The target is FAD synthase from Actinomycetes: MGVFDGVHRGHARLIERAVSLGRQSGLPVVLTTFDPHPASVVGQRRDTSLLTTLERRAALATDLGCAAVLVLPFDQVMAQTSPEDFAAAVFDKALSARAVLVGARFRFGHRGAGDIARLKDLGACHGFAAHEVELRPGCSSTRVRELLGKGDVRGAARVLGRPHRASVCGKPECRCAPEKLPAPGTYVVDVNGVRRGTATIGKEGGISLDGRTAVAIPTTVDFISRADPGRDRAAVPDLSAIA

The starting binder is a nanobody, numbered sequentially along its chain: EVQLQASGGGLVQAGGSLRLSCAASGRTSWLYLMAWFRQAPGKEREFVTAIDWNGNILSYTDSVKGRFTISRDNAKNTVYLEMNSLKPEDTAVYYCATNWFYIVGRYPEPNGYSYWGQGTQVTVSS

Folding the sequences together gives this model.
Amino acid sequence: MGVFDGVHRGHARLIERAVSLGRQSGLPVVLTTFDPHPASVVGQRRDTSLLTTLERRAALATDLGCAAVLVLPFDQVMAQTSPEDFAAAVFDKALSARAVLVGARFRFGHRGAGDIARLKDLGACHGFAAHEVELRPGCSSTRVRELLGKGDVRGAARVLGRPHRASVCGKPECRCAPEKLPAPGTYVVDVNGVRRGTATIGKEGGISLDGRTAVAIPTTVDFISRADPGRDRAAVPDLSAIA
Amino acid sequence: EVQLQASGGGLVQAGGSLRLSCAASGRTSWLYLMAWFRQAPGKEREFVTAIDWNGNILSYTDSVKGRFTISRDNAKNTVYLEMNSLKPEDTAVYYCATNWFYIVGRYPEPNGYSYWGQGTQVTVSS
């Protein structure tokens, strides 16, 4: 369980541990996440810009071996739910979980009153084992958002384990994506996963693809590298060939 | 607990229109996914359409695309189905359903919903 926005390499480690345990136990793994980001609801002062759509998050989790992705609404009622009521509703009633895996320093329930010790105690009551997994150092959604804010799409890709993706809708009036865009500038991109192109991010957050400000069909954009504004004509890196 | 009350069904001639409503009561703050299903006589219950908390329409079954529109009003905890250009094959009991969570990609499955309305009959005469 966690936010899993971005499904970065730290998240992947947790998911891989859950999948390994599920195979040993003959049980399906369910990635459990929230919508919207819990910090955006409880008034925490931080950037919670979206890194992955729920559909993309589910696709990435499935590629890692999850059988399903469960989304919990996060509103003021959820924010005020006790750890006991949360465990009963989610882990017991909704999931019938035999094991619950969380990242280190995971908190749940009202004011974060639930920790790993509390989760283990609740597991004894509800019939699940609680596991805490140390996340990969230097991997966080906050770090990805910071790197994107600096235009460092290569740095973001190293934390994510893949290029950062934005989803551009196919409506003529649509100039933005639900995902966080990198800093204003020009970028080498892959379009729909197959075509190398150029994207320009405006100061107001709009996307232009190969000089066009609108697209006629839904389009995915993978950010590969920042184009050199000094007209450096070095070869455009192909991240599909880089490990 | 959540209780769902569906209404707005009736008898209508082919080409006509109806607006179904489904009002939720009880613990309504967590209704992430709201959906319409229908069951014609002698057939299994089939998915019609679903909408999430943010107002995103997840899908329409192919037979109703362009004719039916789902919407929701979170202030009233109500989901609507605007049915236009009705055909005799649209004759069914229409059920609303909800759940407080969402399993990604499983919104067409009846097993994805914990709470069901009693249904409202829609009859389309030729």

All structures and binding outcomes here are computed predictions, and none has been measured.

Versus the starting design, the first baseline, the binder mutation Y102->F is predicted to bind worse. This CDR3 residue keeps its backbone hydrogen bond and packing with target V71, so its own contacts do not explain the drop. Elsewhere, binder W30 loses its packing on target P73 and its hydrogen bond to target D75.

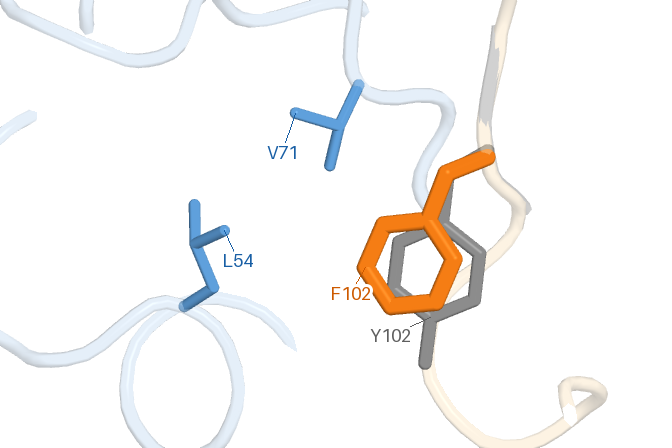
Y102->F is shown beside target L54 and V71, with the old side chain gray, the new one orange and target residues blue. Each close-up shows one of several predicted models, with close polar atoms joined by dashes; the discussion ignores those that don't recur across predictions.

Y32->Q in CDR1 yields a variant expected to grip the target less firmly than the baseline. The tyrosine hydrogen-bonds to target D35 and lies against D35, V71 and P73, whereas glutamine makes no lasting contact. Binder W53 picks up target D35 and V71, and binder W30 trades target P73 and D75 for A89, but this apparently cannot replace the ring.

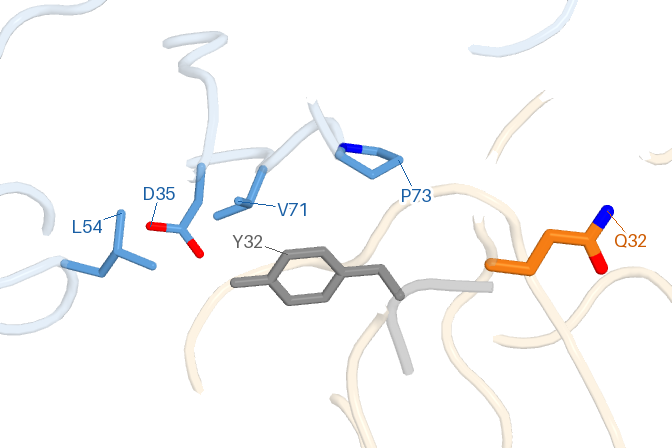
Y32->Q is shown with target D35, L54, V71 and P73.

The modelled effect of F101->I on binding, judged against the baseline, is a reduction. This CDR3 phenylalanine spans target L70 on a strand and A94 on a helix. Isoleucine retains only L70, which suggests that the position needs reach as well as hydrophobicity.

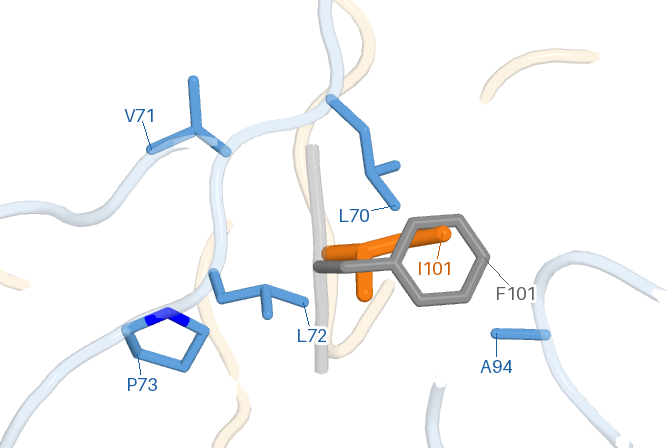
F101->I is shown with target L70, V71, L72, P73 and A94.

Versus the baseline, V104->L in CDR3 is predicted to bind much worse. The valine rests against target A58 and V69 and pairs its backbone with that of V69. The leucine variant cannot be placed reliably on the target, so the cause is uncertain.

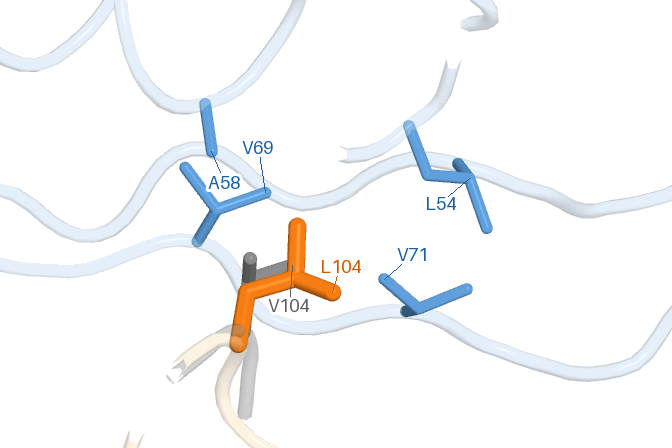
V104->L is shown with target L54, A58, V69 and V71.

N54->K in CDR2 yields a binder computed to hold about as firmly as the baseline. A hydrogen bond to target D35 becomes a salt bridge, while binder W30 loses its hydrogen bond to target D75. The charge pair may gain little once it has paid to shed water. The mutation is not kept.

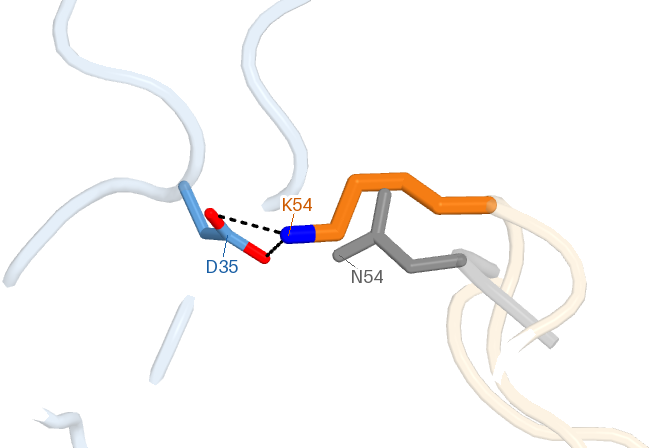
N54->K is shown beside target D35.

The predicted effect of V104->T is a large reduction in binding from the baseline. Threonine has nearly the shape of valine but swaps a methyl for a hydroxyl, which may be unwelcome beside nonpolar target A58 and V69. No dependable bound structure emerges to confirm this.

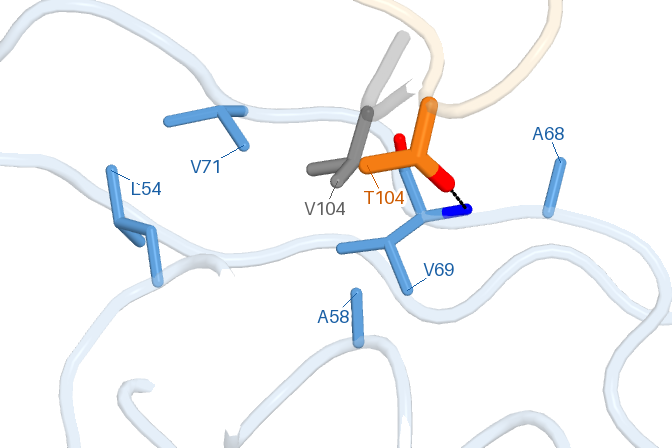
V104->T is shown with target L54, A58, A68, V69 and V71.

Versus the baseline, W30->I in CDR1 is predicted to bind much better. Tryptophan contacts target P73, V77, M78 and T81 and hydrogen-bonds to D75. Isoleucine sits against P73 and D75, with a backbone hydrogen bond to D75. Meanwhile, binder W100 leaves target V90 and A94 and gains P73. The smaller side chain may let both loops settle around the proline. This variant becomes the baseline.

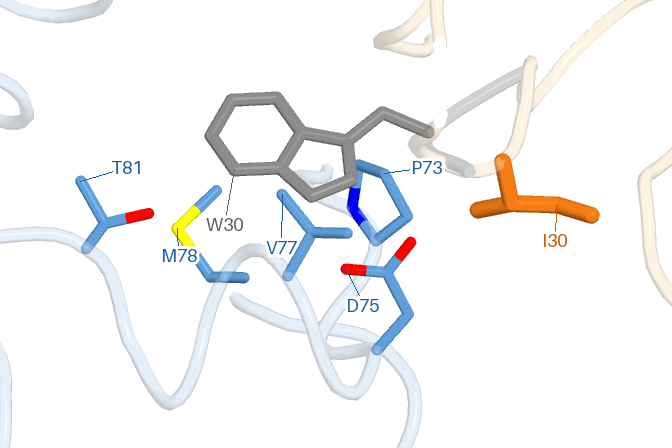
W30->I is shown with target P73, D75, V77, M78 and T81.

Together, I30->K, W53->Y and F101->L yield a binder expected to grip far less firmly than the new baseline. K30 only grazes target P73 and gives up D75. In CDR2, the baseline's W53 hydrogen-bonds to target D35 and covers D35 and P36, none of which tyrosine sustains. L101 keeps target L70 but misses A94. Any of these losses could contribute.

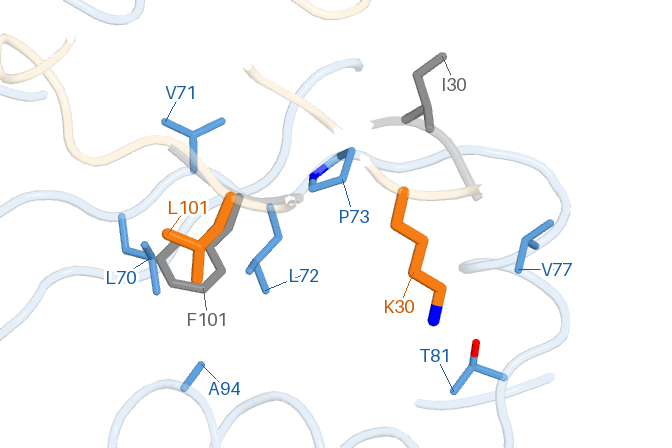
F101->L and I30->K are shown with target L70, P73, V77, T81 and A94.

The computed effect of I30->W, W53->R and V104->L, judged against the baseline, is a large reduction in binding. The mutations replace residues that meet target P73 and D75, D35 and P36, and A58 and V69, respectively, and the new complex is too uncertain to read. W30 and L104 each fare poorly in earlier comparisons, so the arginine's share is unknown.

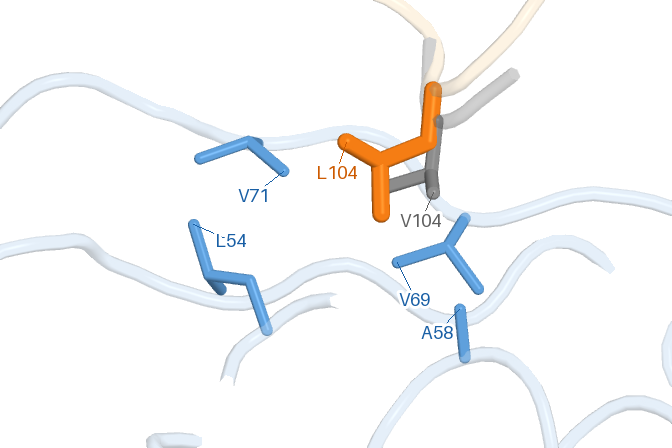
V104->L is shown among target L54, A58, V69 and V71.

Versus the baseline, the combination of Y32->T, F101->L and R106->L is predicted to bind much worse. It removes the rings that meet target D35, V71 and P73 and target L70 and A94, along with a CDR3 arginine that brushes target A67 and A68. With no trustworthy placement of the variant, the effects cannot be separated.

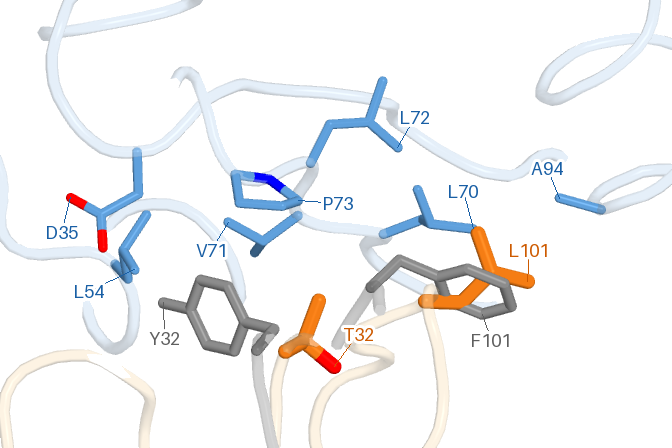
F101->L and Y32->T are laid onto the earlier design's pose, with target D35, L70, V71, P73 and A94.

T28->V, I30->Y and Y32->L, all in CDR1, yield a binder modelled to grip less firmly than the baseline. V28 loses a faint contact with target V77, Y30 only skims target D75, and L32 holds none of the tyrosine's partners. Binder W100 also shifts from target P73 back to V90. The loop appears to loosen as a whole.

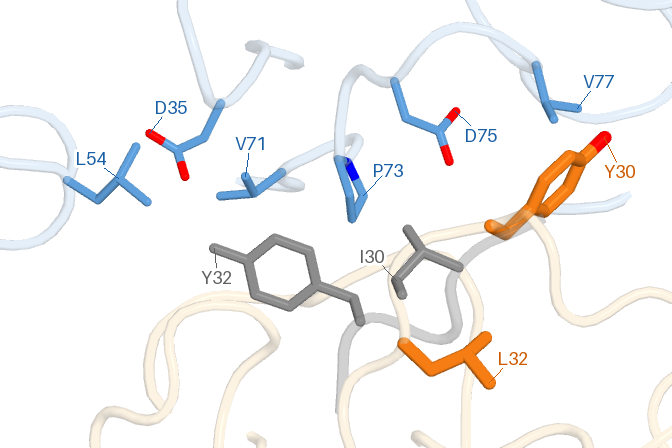
Y32->L and I30->Y are shown with target D35, V71, P73, D75 and V77.

The predicted effect of N54->Q, Y102->F and I103->L is a large drop in binding from the baseline. Locally, little is lost: Q54 stays marginal near target D35, F102 still pairs with target V71, and L103 gains packing on target L70. However, binder W53 lets go of target D35 and binder W100 of target P73, so the cost may be indirect.

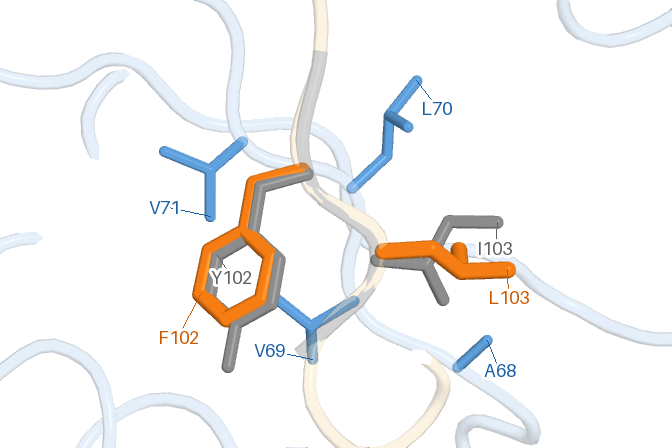
Y102->F and I103->L are shown with target A68, V69, L70 and V71.

Versus the baseline, Y102->V is expected to bind much worse. The tyrosine packs and backbone-pairs with target V71, while the valine variant has no reliable bound arrangement. Since phenylalanine also falls short here, both the ring and its hydroxyl may matter.

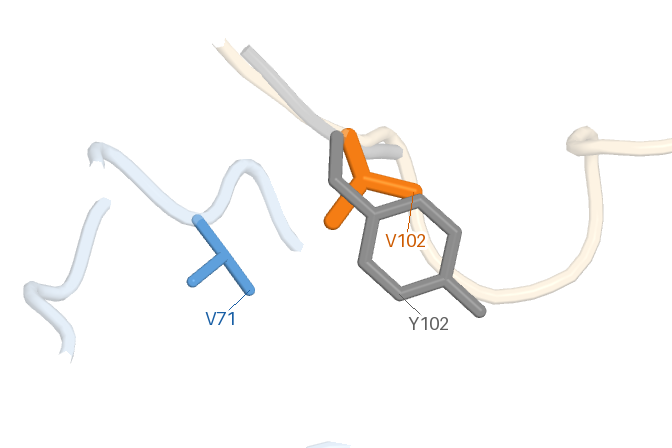
Y102->V is shown beside target V71.

R106->F yields a binder predicted to grip far less firmly than the baseline. Arginine makes only glancing contact with target A67 and A68, and phenylalanine makes none that persists, which hardly explains so large a drop. In CDR1, binder I30 loses target D75, and binder S29 leaves target V77 to hydrogen-bond to D75, hinting at a wider shift.

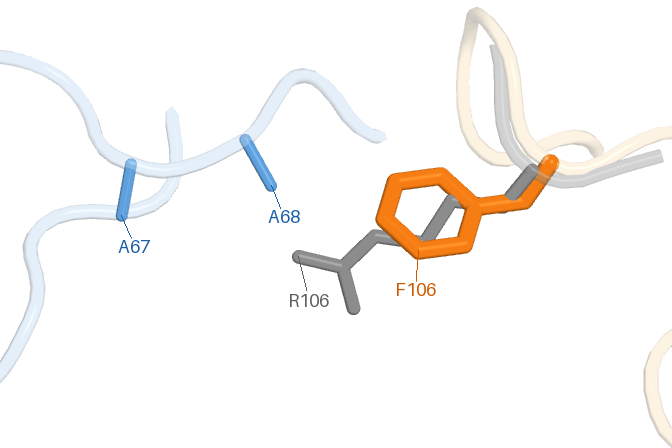
R106->F is shown with target A67 and A68.

The modelled effect of Y32->L alone, judged against the baseline, is a reduction in binding. Like glutamine, leucine fails to hold target D35, V71 and P73. Binder L31 moves onto target P73 and D75 as binder I30 releases D75, and binder W53 exchanges target P36 for V71. Neither polarity nor hydrophobicity alone seems to stand in for tyrosine.

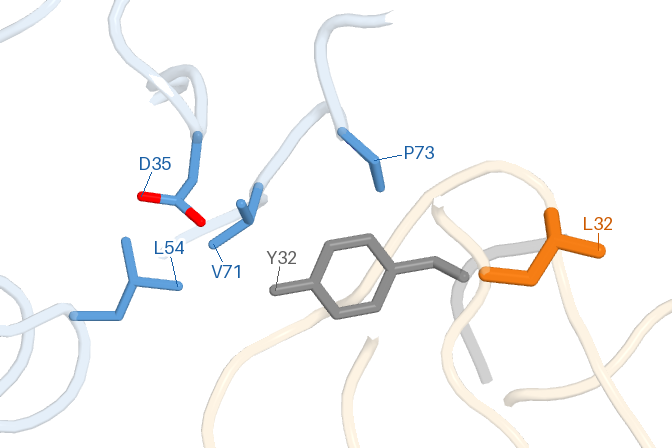
Y32->L is shown with target D35, L54, V71 and P73.

Versus the baseline, S29->Q, I103->F and V104->Y together are predicted to bind better. Q29 contacts target V77, as serine does. Where I103 scarcely reaches target A68 and V69, F103 lies against target L70 and L95. Y104 keeps valine's contacts, including the backbone bond to target V69, and extends to L54 and E55 on the target helix. The added aromatic packing plausibly helps, though no mutation is isolated, and it argues against bulk alone as leucine's problem at 104. All three mutations are kept.

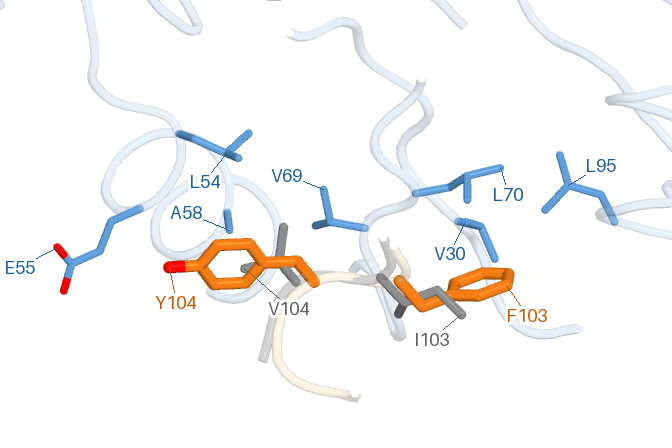
V104->Y and I103->F are shown with target V30, L54, E55, A58, V69, L70 and L95.

The best design overall carries S29->Q, W30->I, I103->F and V104->Y, has a confidently modelled interface, and is predicted to bind much better than the start: EVQLQASGGGLVQAGGSLRLSCAASGRTQILYLMAWFRQAPGKEREFVTAIDWNGNILSYTDSVKGRFTISRDNAKNTVYLEMNSLKPEDTAVYYCATNWFYFYGRYPEPNGYSYWGQGTQVTVSS

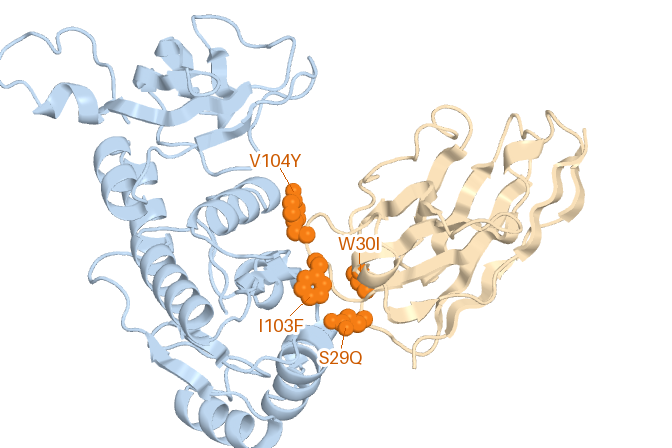
The final complex is shown with the target pale blue, the binder pale orange and side chains that differ from the start as orange spheres.

The predictions favor a binder whose CDR3 pairs backbone to backbone with the target strand at V69 and V71 and covers the surrounding, mostly hydrophobic surface with aromatic side chains. Binder Y102 and Y104 supply the pairing, and Y104 also reaches the helix at target L54, E55 and A58. Binder F101 spans target L70 and A94, binder F103 meets target L70 and L95, and binder W100 covers target L72, P73 and M78.

Around target D35, they favor rings that can also hydrogen-bond, namely binder Y32 and, on less direct evidence, W53. A salt bridge from binder position 54 brings no clear gain. At binder position 30, next to target D75, compact isoleucine is strongly preferred to tryptophan.

The binder changes to avoid are nonaromatic residues at 32, 101 or 102, loss of the Y102 hydroxyl, leucine or threonine at 104, and phenylalanine in place of R106, however peripheral that arginine looks.